# An antibody Fv against a FeoA-like domain

The binder covers a surface made of the target's N-terminal segment, neighbouring strands and loops, and its C-terminal tail, where charged side chains border a small hydrophobic patch. The target is a ferrous iron transporter FeoA-like domain-containing protein from unclassified Chloroflexota.

Target sequence: MAEDHLRISMSEMTAGEEGVVLEYQRGCMFKSRLASLGFTPGARVSMTQNYGHGPLIVTVRGTLVALGRGEAAKIIVERGH

Starting Fv: VH: EVQLQESGPSLVKPSQTLSLTCSVTGDSVTSDLWSWIRKFPGNKLEYMGYIKLNGGTVYHPSLKSRISITRDTSKNQYYLQLNSVTTEDTATYYCASTLRYVWGAGTTVTVSS VL: DIVLTQSPATLSVTPGDSVSLSCRASQSVGNSLHWYQQKSHESPRLLIKYADDLESGIPSRFSGSGSGTDFTLSINSVETEDFGMYFCQQGYRLPLTFGGGTKLEIK

Predicted starting complex, target first:
Amino acid sequence: MAEDHLRISMSEMTAGEEGVVLEYQRGCMFKSRLASLGFTPGARVSMTQNYGHGPLIVTVRGTLVALGRGEAAKIIVERGH
Amino acid sequence: EVQLQESGPSLVKPSQTLSLTCSVTGDSVTSDLWSWIRKFPGNKLEYMGYIKLNGGTVYHPSLKSRISITRDTSKNQYYLQLNSVTTEDTATYYCASTLRYVWGAGTTVTVSS
Amino acid sequence: DIVLTQSPATLSVTPGDSVSLSCRASQSVGNSLHWYQQKSHESPRLLIKYADDLESGIPSRFSGSGSGTDFTLSINSVETEDFGMYFCQQGYRLPLTFGGGTKLEIK
Repeated sequence: MAEDHLRISMSEMTAGEEGVVLEYQRGCMFKSRLASLGFTPGARVSMTQNYGHGPLIVTVRGTLVALGRGEAAKIIVERGH
Repeated sequence: EVQLQESGPSLVKPSQTLSLTCSVTGDSVTSDLWSWIRKFPGNKLEYMGYIKLNGGTVYHPSLKSRISITRDTSKNQYYLQLNSVTTEDTATYYCASTLRYVWGAGTTVTVSS
Repeated sequence: DIVLTQSPATLSVTPGDSVSLSCRASQSVGNSLHWYQQKSHESPRLLIKYADDLESGIPSRFSGSGSGTDFTLSINSVETEDFGMYFCQQGYRLPLTFGGGTKLEIK
């Protein structure tokens, strides 16, 4: 069941799923870019497209943003929002 | 610098409602996921629940029927209510920030007749 | 509920010793395992988040390792200020849970 894992990387979110950004994982080299795109602690996000490979399409603050899987893997999200 | 301070009674009688306040300074009570955690005699910790940024709550299933966590943005505080307490609710109660991992100093509550 | 089992319950050491504290989860928690220290009359202090990410301001003699079910907090050359209680906590699945703690005490 998708709700079994409370806090996951954004790259593990399934299409249609919503969550809240908590923090960036250690080793994230993209913090300034991600922050400028709206992926800051407390931001609500929705996964629009995740095929398991290739780029992800995520909605943040009403804007669709394309992310690489390496970037998304470093964003920790709490599910169930 | 975010700081949290618990306040409330140190003694509550069985069957009454335990009410605690957490005063938050250095951040808005709407900008984090604010939790209540308690430590029982014998050093066992229990994560009681938290209030989300949007005001929704998450509670430990064993407490869900008698716990309430609320907040007051004008006072920058959030609250714990625990109904129908028993001596098993005797503990040190902490408020804590999820995003910053900061805890208050704790307040010890004894439930006794 | 995910049960976190910490061992040993008490660890008696001399300052300068190096030690390892164990936290075992009853089921996988990925890397969502955090370590706290609580000294007498103090609030808990975060040491390590996400298994191995040392919190800013924590001495480098502290380190964490592990993933899944088996986690270790290591203290290289224990100092006198390190004595106290150590707890692990998982943030992977509700209800969020803590381990029973390890007391680090002077021999």

Nothing here is measured: all structures and outcomes are computed predictions. Numbering is sequential along each chain, with binder residues marked heavy or light. Each candidate is built on and compared with the baseline, the best design so far.

## The light-chain loops and their heavy-chain neighbours

The first candidate is light Y92→S/R93→Q/L96→R, in CDR-L3. Light Y92 packs against and hydrogen-bonds to target H5 and pairs backbones with target L6; light R93 forms a salt bridge with target D4; light L96 grazes target L6 and R7. The predicted verdict is sharply reduced binding. No reliable pose emerges, and the lost salt bridge is only one possible cause.

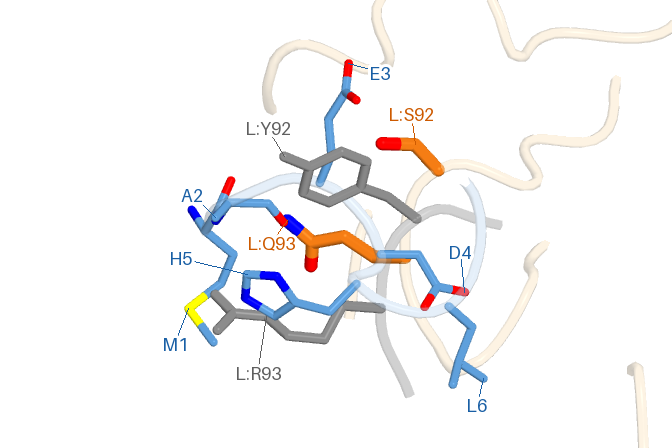
Light Y92→S/R93→Q near target D4, H5 and L6, with old side chains gray, new ones orange and target residues blue. The close-ups each come from a single predicted structure, whose polar contacts are dashed; a bond that most other predictions lack is treated as absent in the text.

Light Y50→G replaces a CDR-L2 tyrosine that packs against and hydrogen-bonds to target E23. The substitution is predicted to weaken binding greatly, leaving the pose uncertain. Glycine offers neither ring nor hydroxyl, so this tyrosine is probably an anchor.

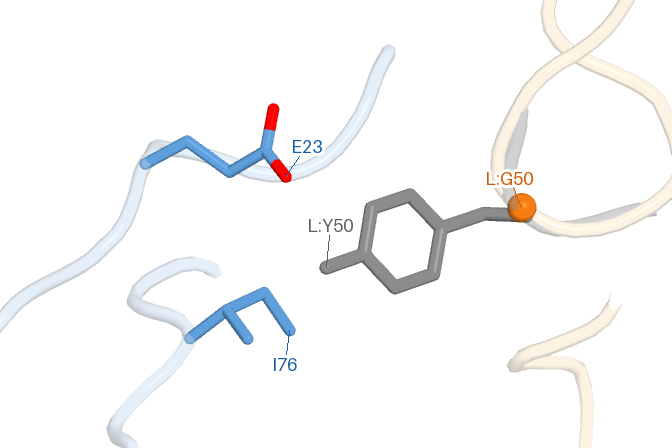
Light Y50→G, overlaid on the baseline pose, near target E23 and I76.

Next comes heavy Y101→H with light D53→Q/G91→S. Heavy Y101 also hydrogen-bonds to target E23, light D53 lies against target R26, and light G91 skims target L6 and R7. Predicted binding drops steeply, with no dependable pose. Histidine may be too short to replace the tyrosine, though its effect is not isolated.

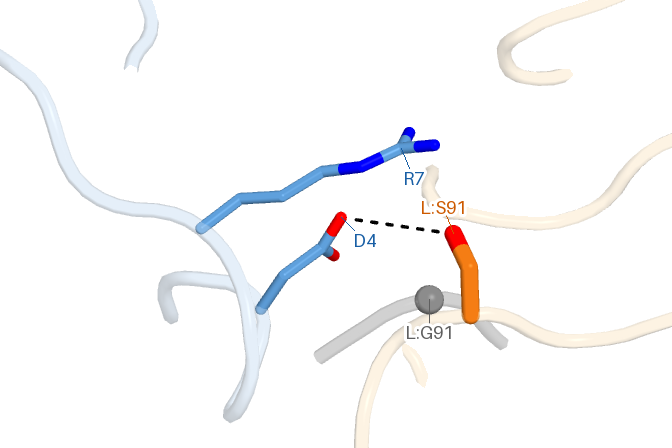
Light G91→S near target D4 and R7.

Heavy L33→F/T98→N accompanies light D53→K. Heavy L33 brushes target L22, E78 and H81, heavy T98 brushes target R7, and light D53 meets target R26. The combination seems, in the model, to hurt binding badly. The pose is unresolved, but lysine beside arginine suggests charge repulsion.

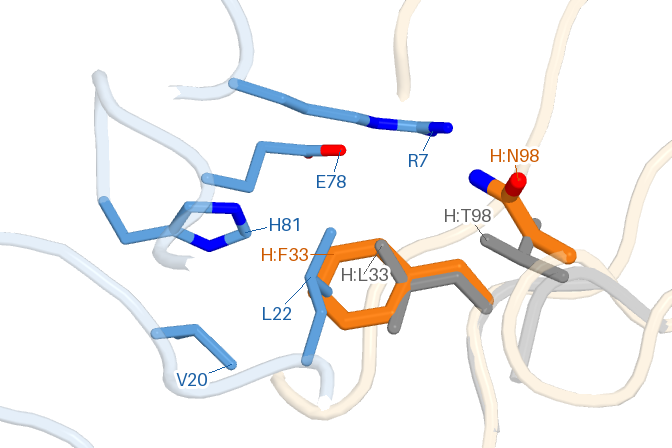
Heavy L33→F/T98→N, overlaid on the baseline pose, near target R7, L22, E78 and H81.

Light Y92→L alters the residue that contacts target H5 and the target L6 backbone. For predicted binding it is strongly beneficial, and it becomes the baseline. Leucine keeps the packing and backbone pairing while giving up the hydrogen bond to target H5. That bond appears dispensable, although the contacts do not explain the gain.

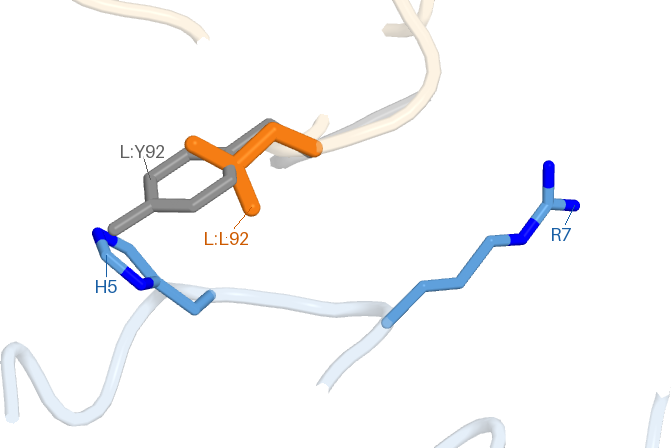
Light Y92→L near target H5 and R7.

## The target's two ends

Heavy K52→N is combined with light D52→Q/L96→W. Heavy K52 hydrogen-bonds to the target G80 backbone and rests on target H81, light D52 forms a salt bridge with target R26, and light L96 sits at the edge of contact. The computed verdict is much reduced binding, without a credible pose. Either lost charge, or the tryptophan's bulk, could be responsible.

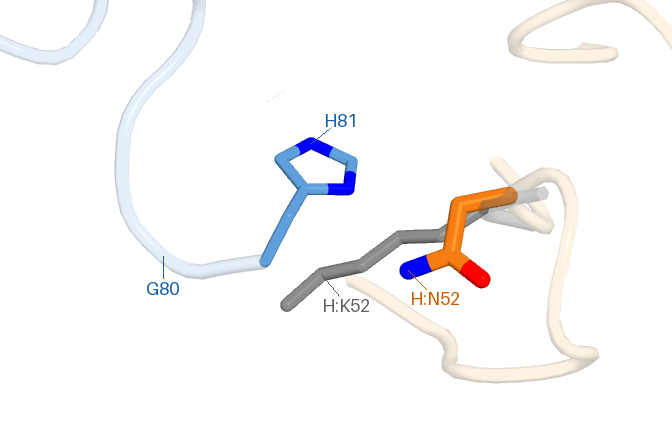
Heavy K52→N, overlaid on the baseline pose, near target G80 and H81.

Light L96→G removes a side chain that only grazes target L6 and R7. It is predicted to weaken binding severely, and the model finds no settled pose. Such faint contacts do not explain this; glycine may loosen CDR-L3 or leave a cavity.

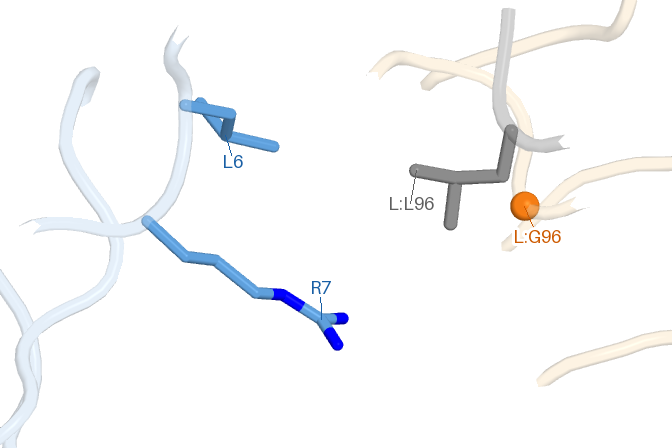
Light L96→G near target L6 and R7.

Heavy Y50→F/L99→I comes with light N31→Q. Heavy Y50 hydrogen-bonds to target E78, heavy L99 covers target L22 and P41, and light N31 skims target Q25. Modelled binding falls sharply and the pose becomes unreliable. Phenylalanine lacks the hydroxyl and isoleucine branches differently, so even these conservative substitutions may spoil the fit.

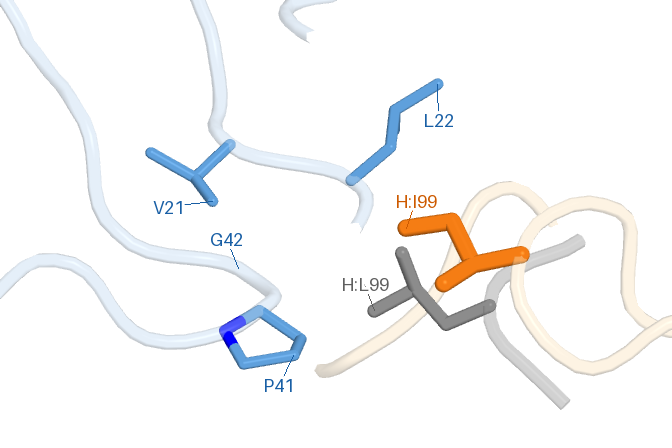
Heavy L99→I, overlaid on the baseline pose, near target L22, P41 and G42.

Heavy K52→R joins light G91→L/L94→M. The lysine contacts target G80 and H81, the glycine brushes target L6 and R7, and the leucine rests on target L6. The set seems to help predicted binding and becomes the baseline. Heavy R52 forms a salt bridge with target E78 and a hydrogen bond to the target R79 backbone, as suits its broad guanidinium group. Light L91 packs against target R7, light M94 stays on target L6, and light Y50 gains a hydrogen bond to target R7. No substitution can be credited alone.

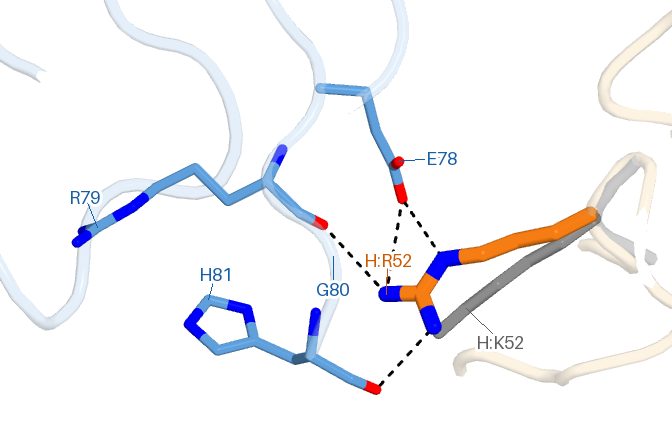
Heavy K52→R near target E78, R79, G80 and H81.

## CDR-H2 and the rim of CDR-L3

The next candidate pairs heavy L53→F/N54→E with light L92→R. Heavy L53 lies on target G42, heavy N54 grazes target R44, and light L92 contacts target H5 and L6. For predicted binding, this is harmful. Light R92 forms a salt bridge with target E12, and heavy F53 spreads onto target V20, L22 and P41. However, heavy E54 finds no stable partner and heavy Y101 loses its packing on target E23, which may outweigh the additions.

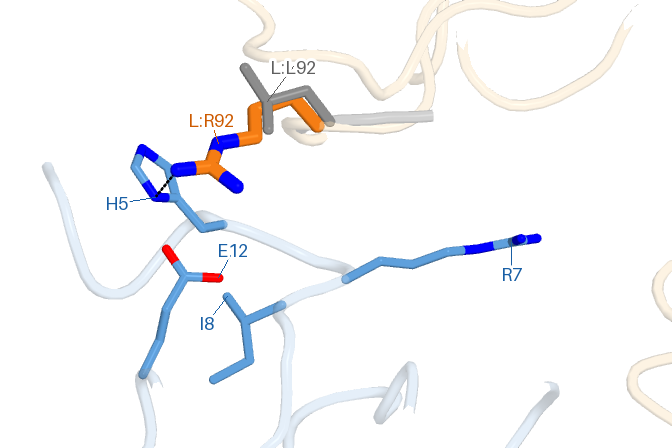
Light L92→R near target H5, R7, I8 and E12.

Heavy N54→E and light L92→R, at those same sites, are now combined with light L54→R, whose leucine has no lasting target contact. The predicted verdict is greatly reduced binding. The bridge to target E12 forms and heavy E54 hydrogen-bonds to target H81, while light R54 finds no partner. Light R92 loses the backbone pairing with target L6, and heavy R52 stops packing on target E78. A salt bridge seemingly cannot offset those losses.

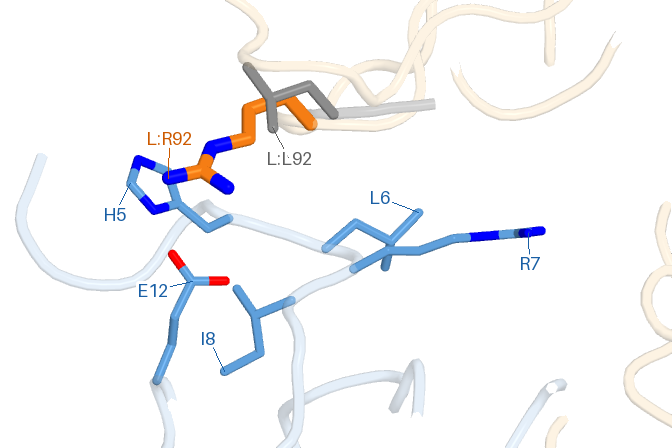
Light L92→R near target H5, L6, R7 and E12.

Light L96→P replaces a leucine that now packs against target L6. It is predicted to leave binding essentially unchanged, so the baseline stands. Proline keeps that contact, though heavy Y50 loses its own with target L6. Unlike glycine, proline may preserve both loop shape and nonpolar filling.

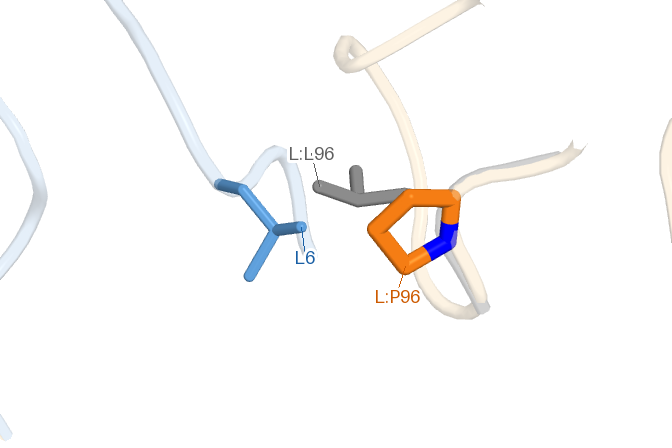
Light L96→P near target L6.

Heavy L53→F accompanies light S32→V/L92→R. The leucines contact target G42 and target H5 and L6, respectively; the serine has no persistent partner. Predicted binding stays about level, and the baseline is retained. Light V32 packs against target R7, while light R92 keeps the backbone pairing, bridges to target E12 and hydrogen-bonds to the target R7 backbone. Heavy F53 gains target V20 and P41, but heavy L99 loses target P41 and heavy L33 trades target E78 for L22. Gains and losses may cancel.

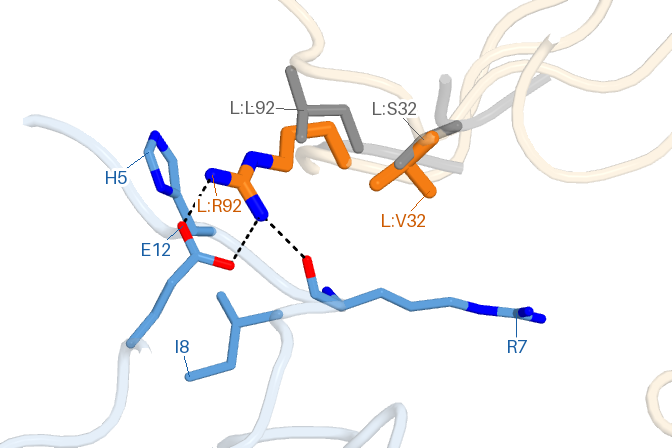
Light S32→V/L92→R near target H5, R7 and E12.

Light H34→N/R93→L/M94→A changes a histidine skimming target R7 and E23, an arginine contacting target D4 and H5, and a methionine lying on target L6. In the model, it seems to hurt binding. The asparagine makes no stable contact, the leucine packs but cannot hydrogen-bond to target H5, and the alanine hardly reaches target L6. Together they probably weaken the hold on the N-terminal segment.

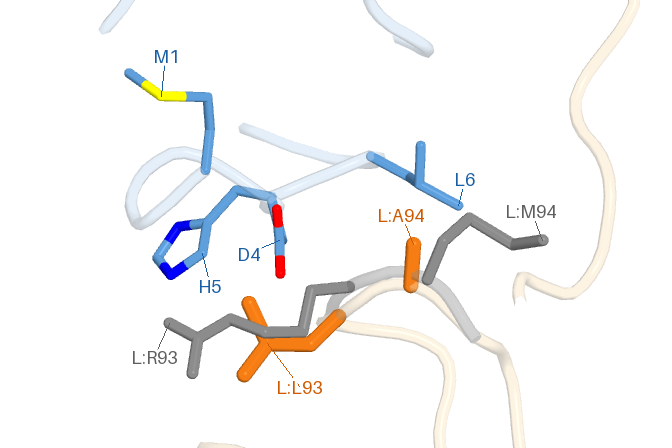
Light R93→L/M94→A near target D4, H5 and L6.

Light S32→V/L92→R/L96→P replaces the unpartnered serine and two leucines lying along target H5 and L6. For predicted binding it is beneficial, and it becomes the baseline. Light V32 and R92 again engage target R7, the bridge to target E12 returns, and light P96 rests on target L6. New backbone hydrogen bonds join light L91 to target R7 and light M94 to target D4. This longer pairing plausibly explains the gain, which belongs to the combination, since proline alone appears neutral.

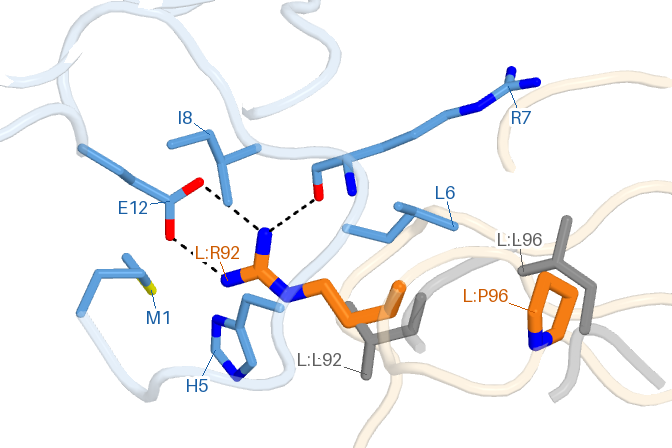
Light L92→R/L96→P near target H5, L6, R7 and E12.

## Around target E78 and E23

Heavy R52→I replaces the arginine that packs against and bridges to target E78. The computed verdict is sharply reduced binding. Isoleucine holds no target contact; farther away, light D52 loses its hydrogen bond to target R26 and light M94 its packing on target D4. The position apparently needs reach and positive charge.

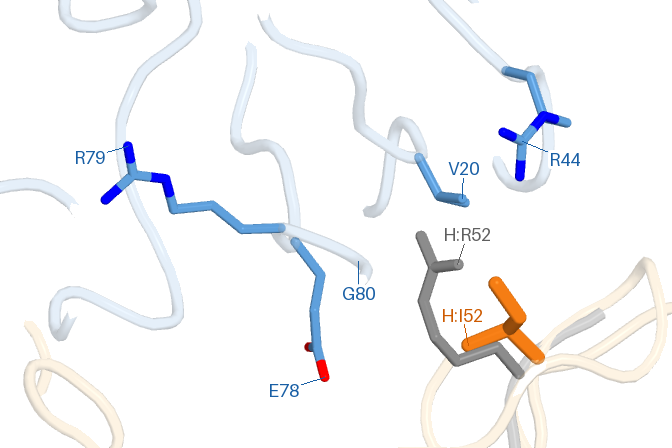
Heavy R52→I near target E78, R79 and G80.

Heavy L33→D/L53→R comes with light Y50→G. Heavy L33 rests on target E78 and heavy L53 on target V20 and G42; light Y50 now contacts target R7, E23 and I76. The set is predicted to weaken binding drastically, leaving no trustworthy pose. The glycine, damaging alone earlier, may suffice, and aspartate could also repel target E78.

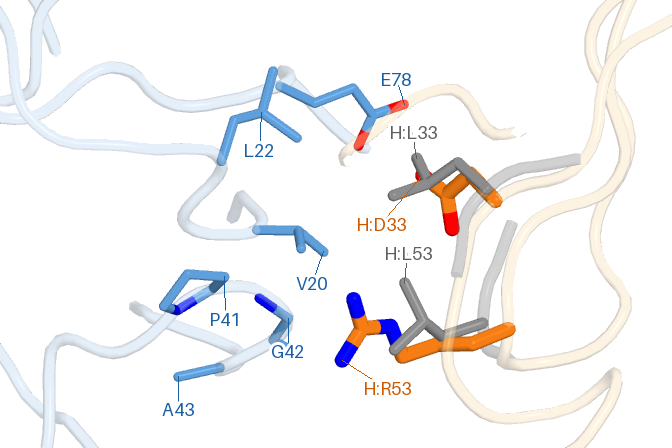
Heavy L33→D/L53→R, overlaid on the baseline pose, near target V20, G42 and E78.

Heavy L53→S joins light N31→S/Y50→R. The leucine and tyrosine make the contacts just described, and light N31 hydrogen-bonds to target Q25. Modelled binding drops steeply, with the pose undetermined. Arginine could attract target E23 but repel target R7, while the short serines may forfeit contacts.

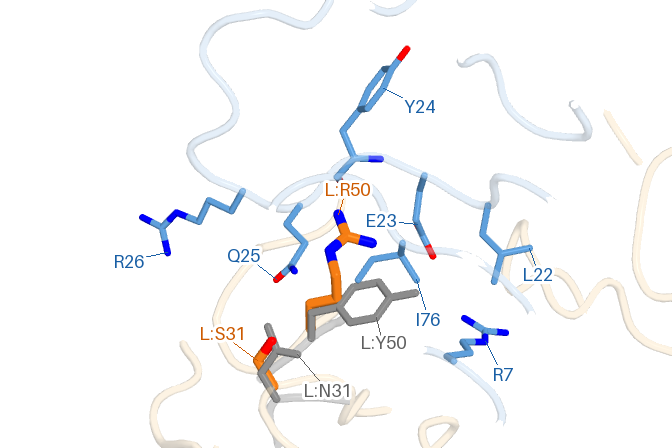
Heavy L53→S with light N31→S/Y50→R is the candidate, with the two light substitutions drawn on the baseline pose near target R7, E23 and Q25.

## The whole interface

The best design carries heavy K52→R and light S32→V/G91→L/Y92→R/L94→M/L96→P. It has a confidently modelled interface and is predicted to bind far better than the starting Fv.

Final Fv: VH: EVQLQESGPSLVKPSQTLSLTCSVTGDSVTSDLWSWIRKFPGNKLEYMGYIRLNGGTVYHPSLKSRISITRDTSKNQYYLQLNSVTTEDTATYYCASTLRYVWGAGTTVTVSS VL: DIVLTQSPATLSVTPGDSVSLSCRASQSVGNVLHWYQQKSHESPRLLIKYADDLESGIPSRFSGSGSGTDFTLSINSVETEDFGMYFCQQLRRMPPTFGGGTKLEIK

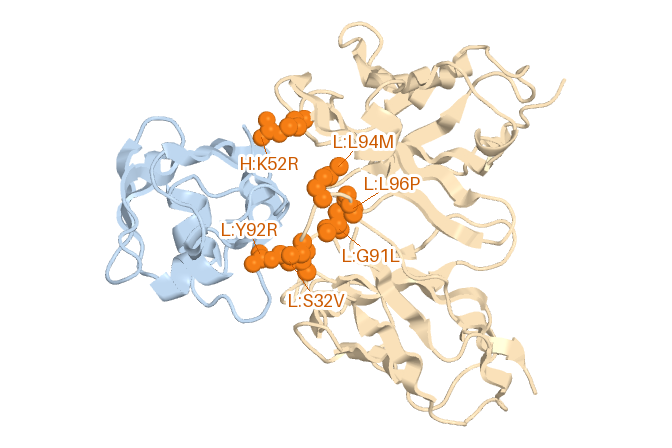
The final complex, with the target pale blue, the binder pale orange and side chains that differ from the start as orange spheres.

The predictions favor a CDR-L3 that pairs backbones with target D4, L6 and R7. In the best combination, light L91 and V32 pack against target R7, light M94 lies on target D4, and arginines at light 92 and 93 meet target E12 and D4. Light 96 accepts leucine or proline.

Acidic sites favor cations together with tyrosines: heavy R52 and Y50 at target E78, and light K49, light Y50 and heavy Y101 at target E23. Heavy L53 and L99 cover the patch of target V20, L22, P41 and G42, while light D52 and D53 face target R26, though none of these four is tested alone.

The clearest things to avoid are glycine at light 50 or 96 and isoleucine at heavy 52. More tentatively, the predictions disfavor glutamate at heavy 54 and any new contact gained at the expense of backbone pairing.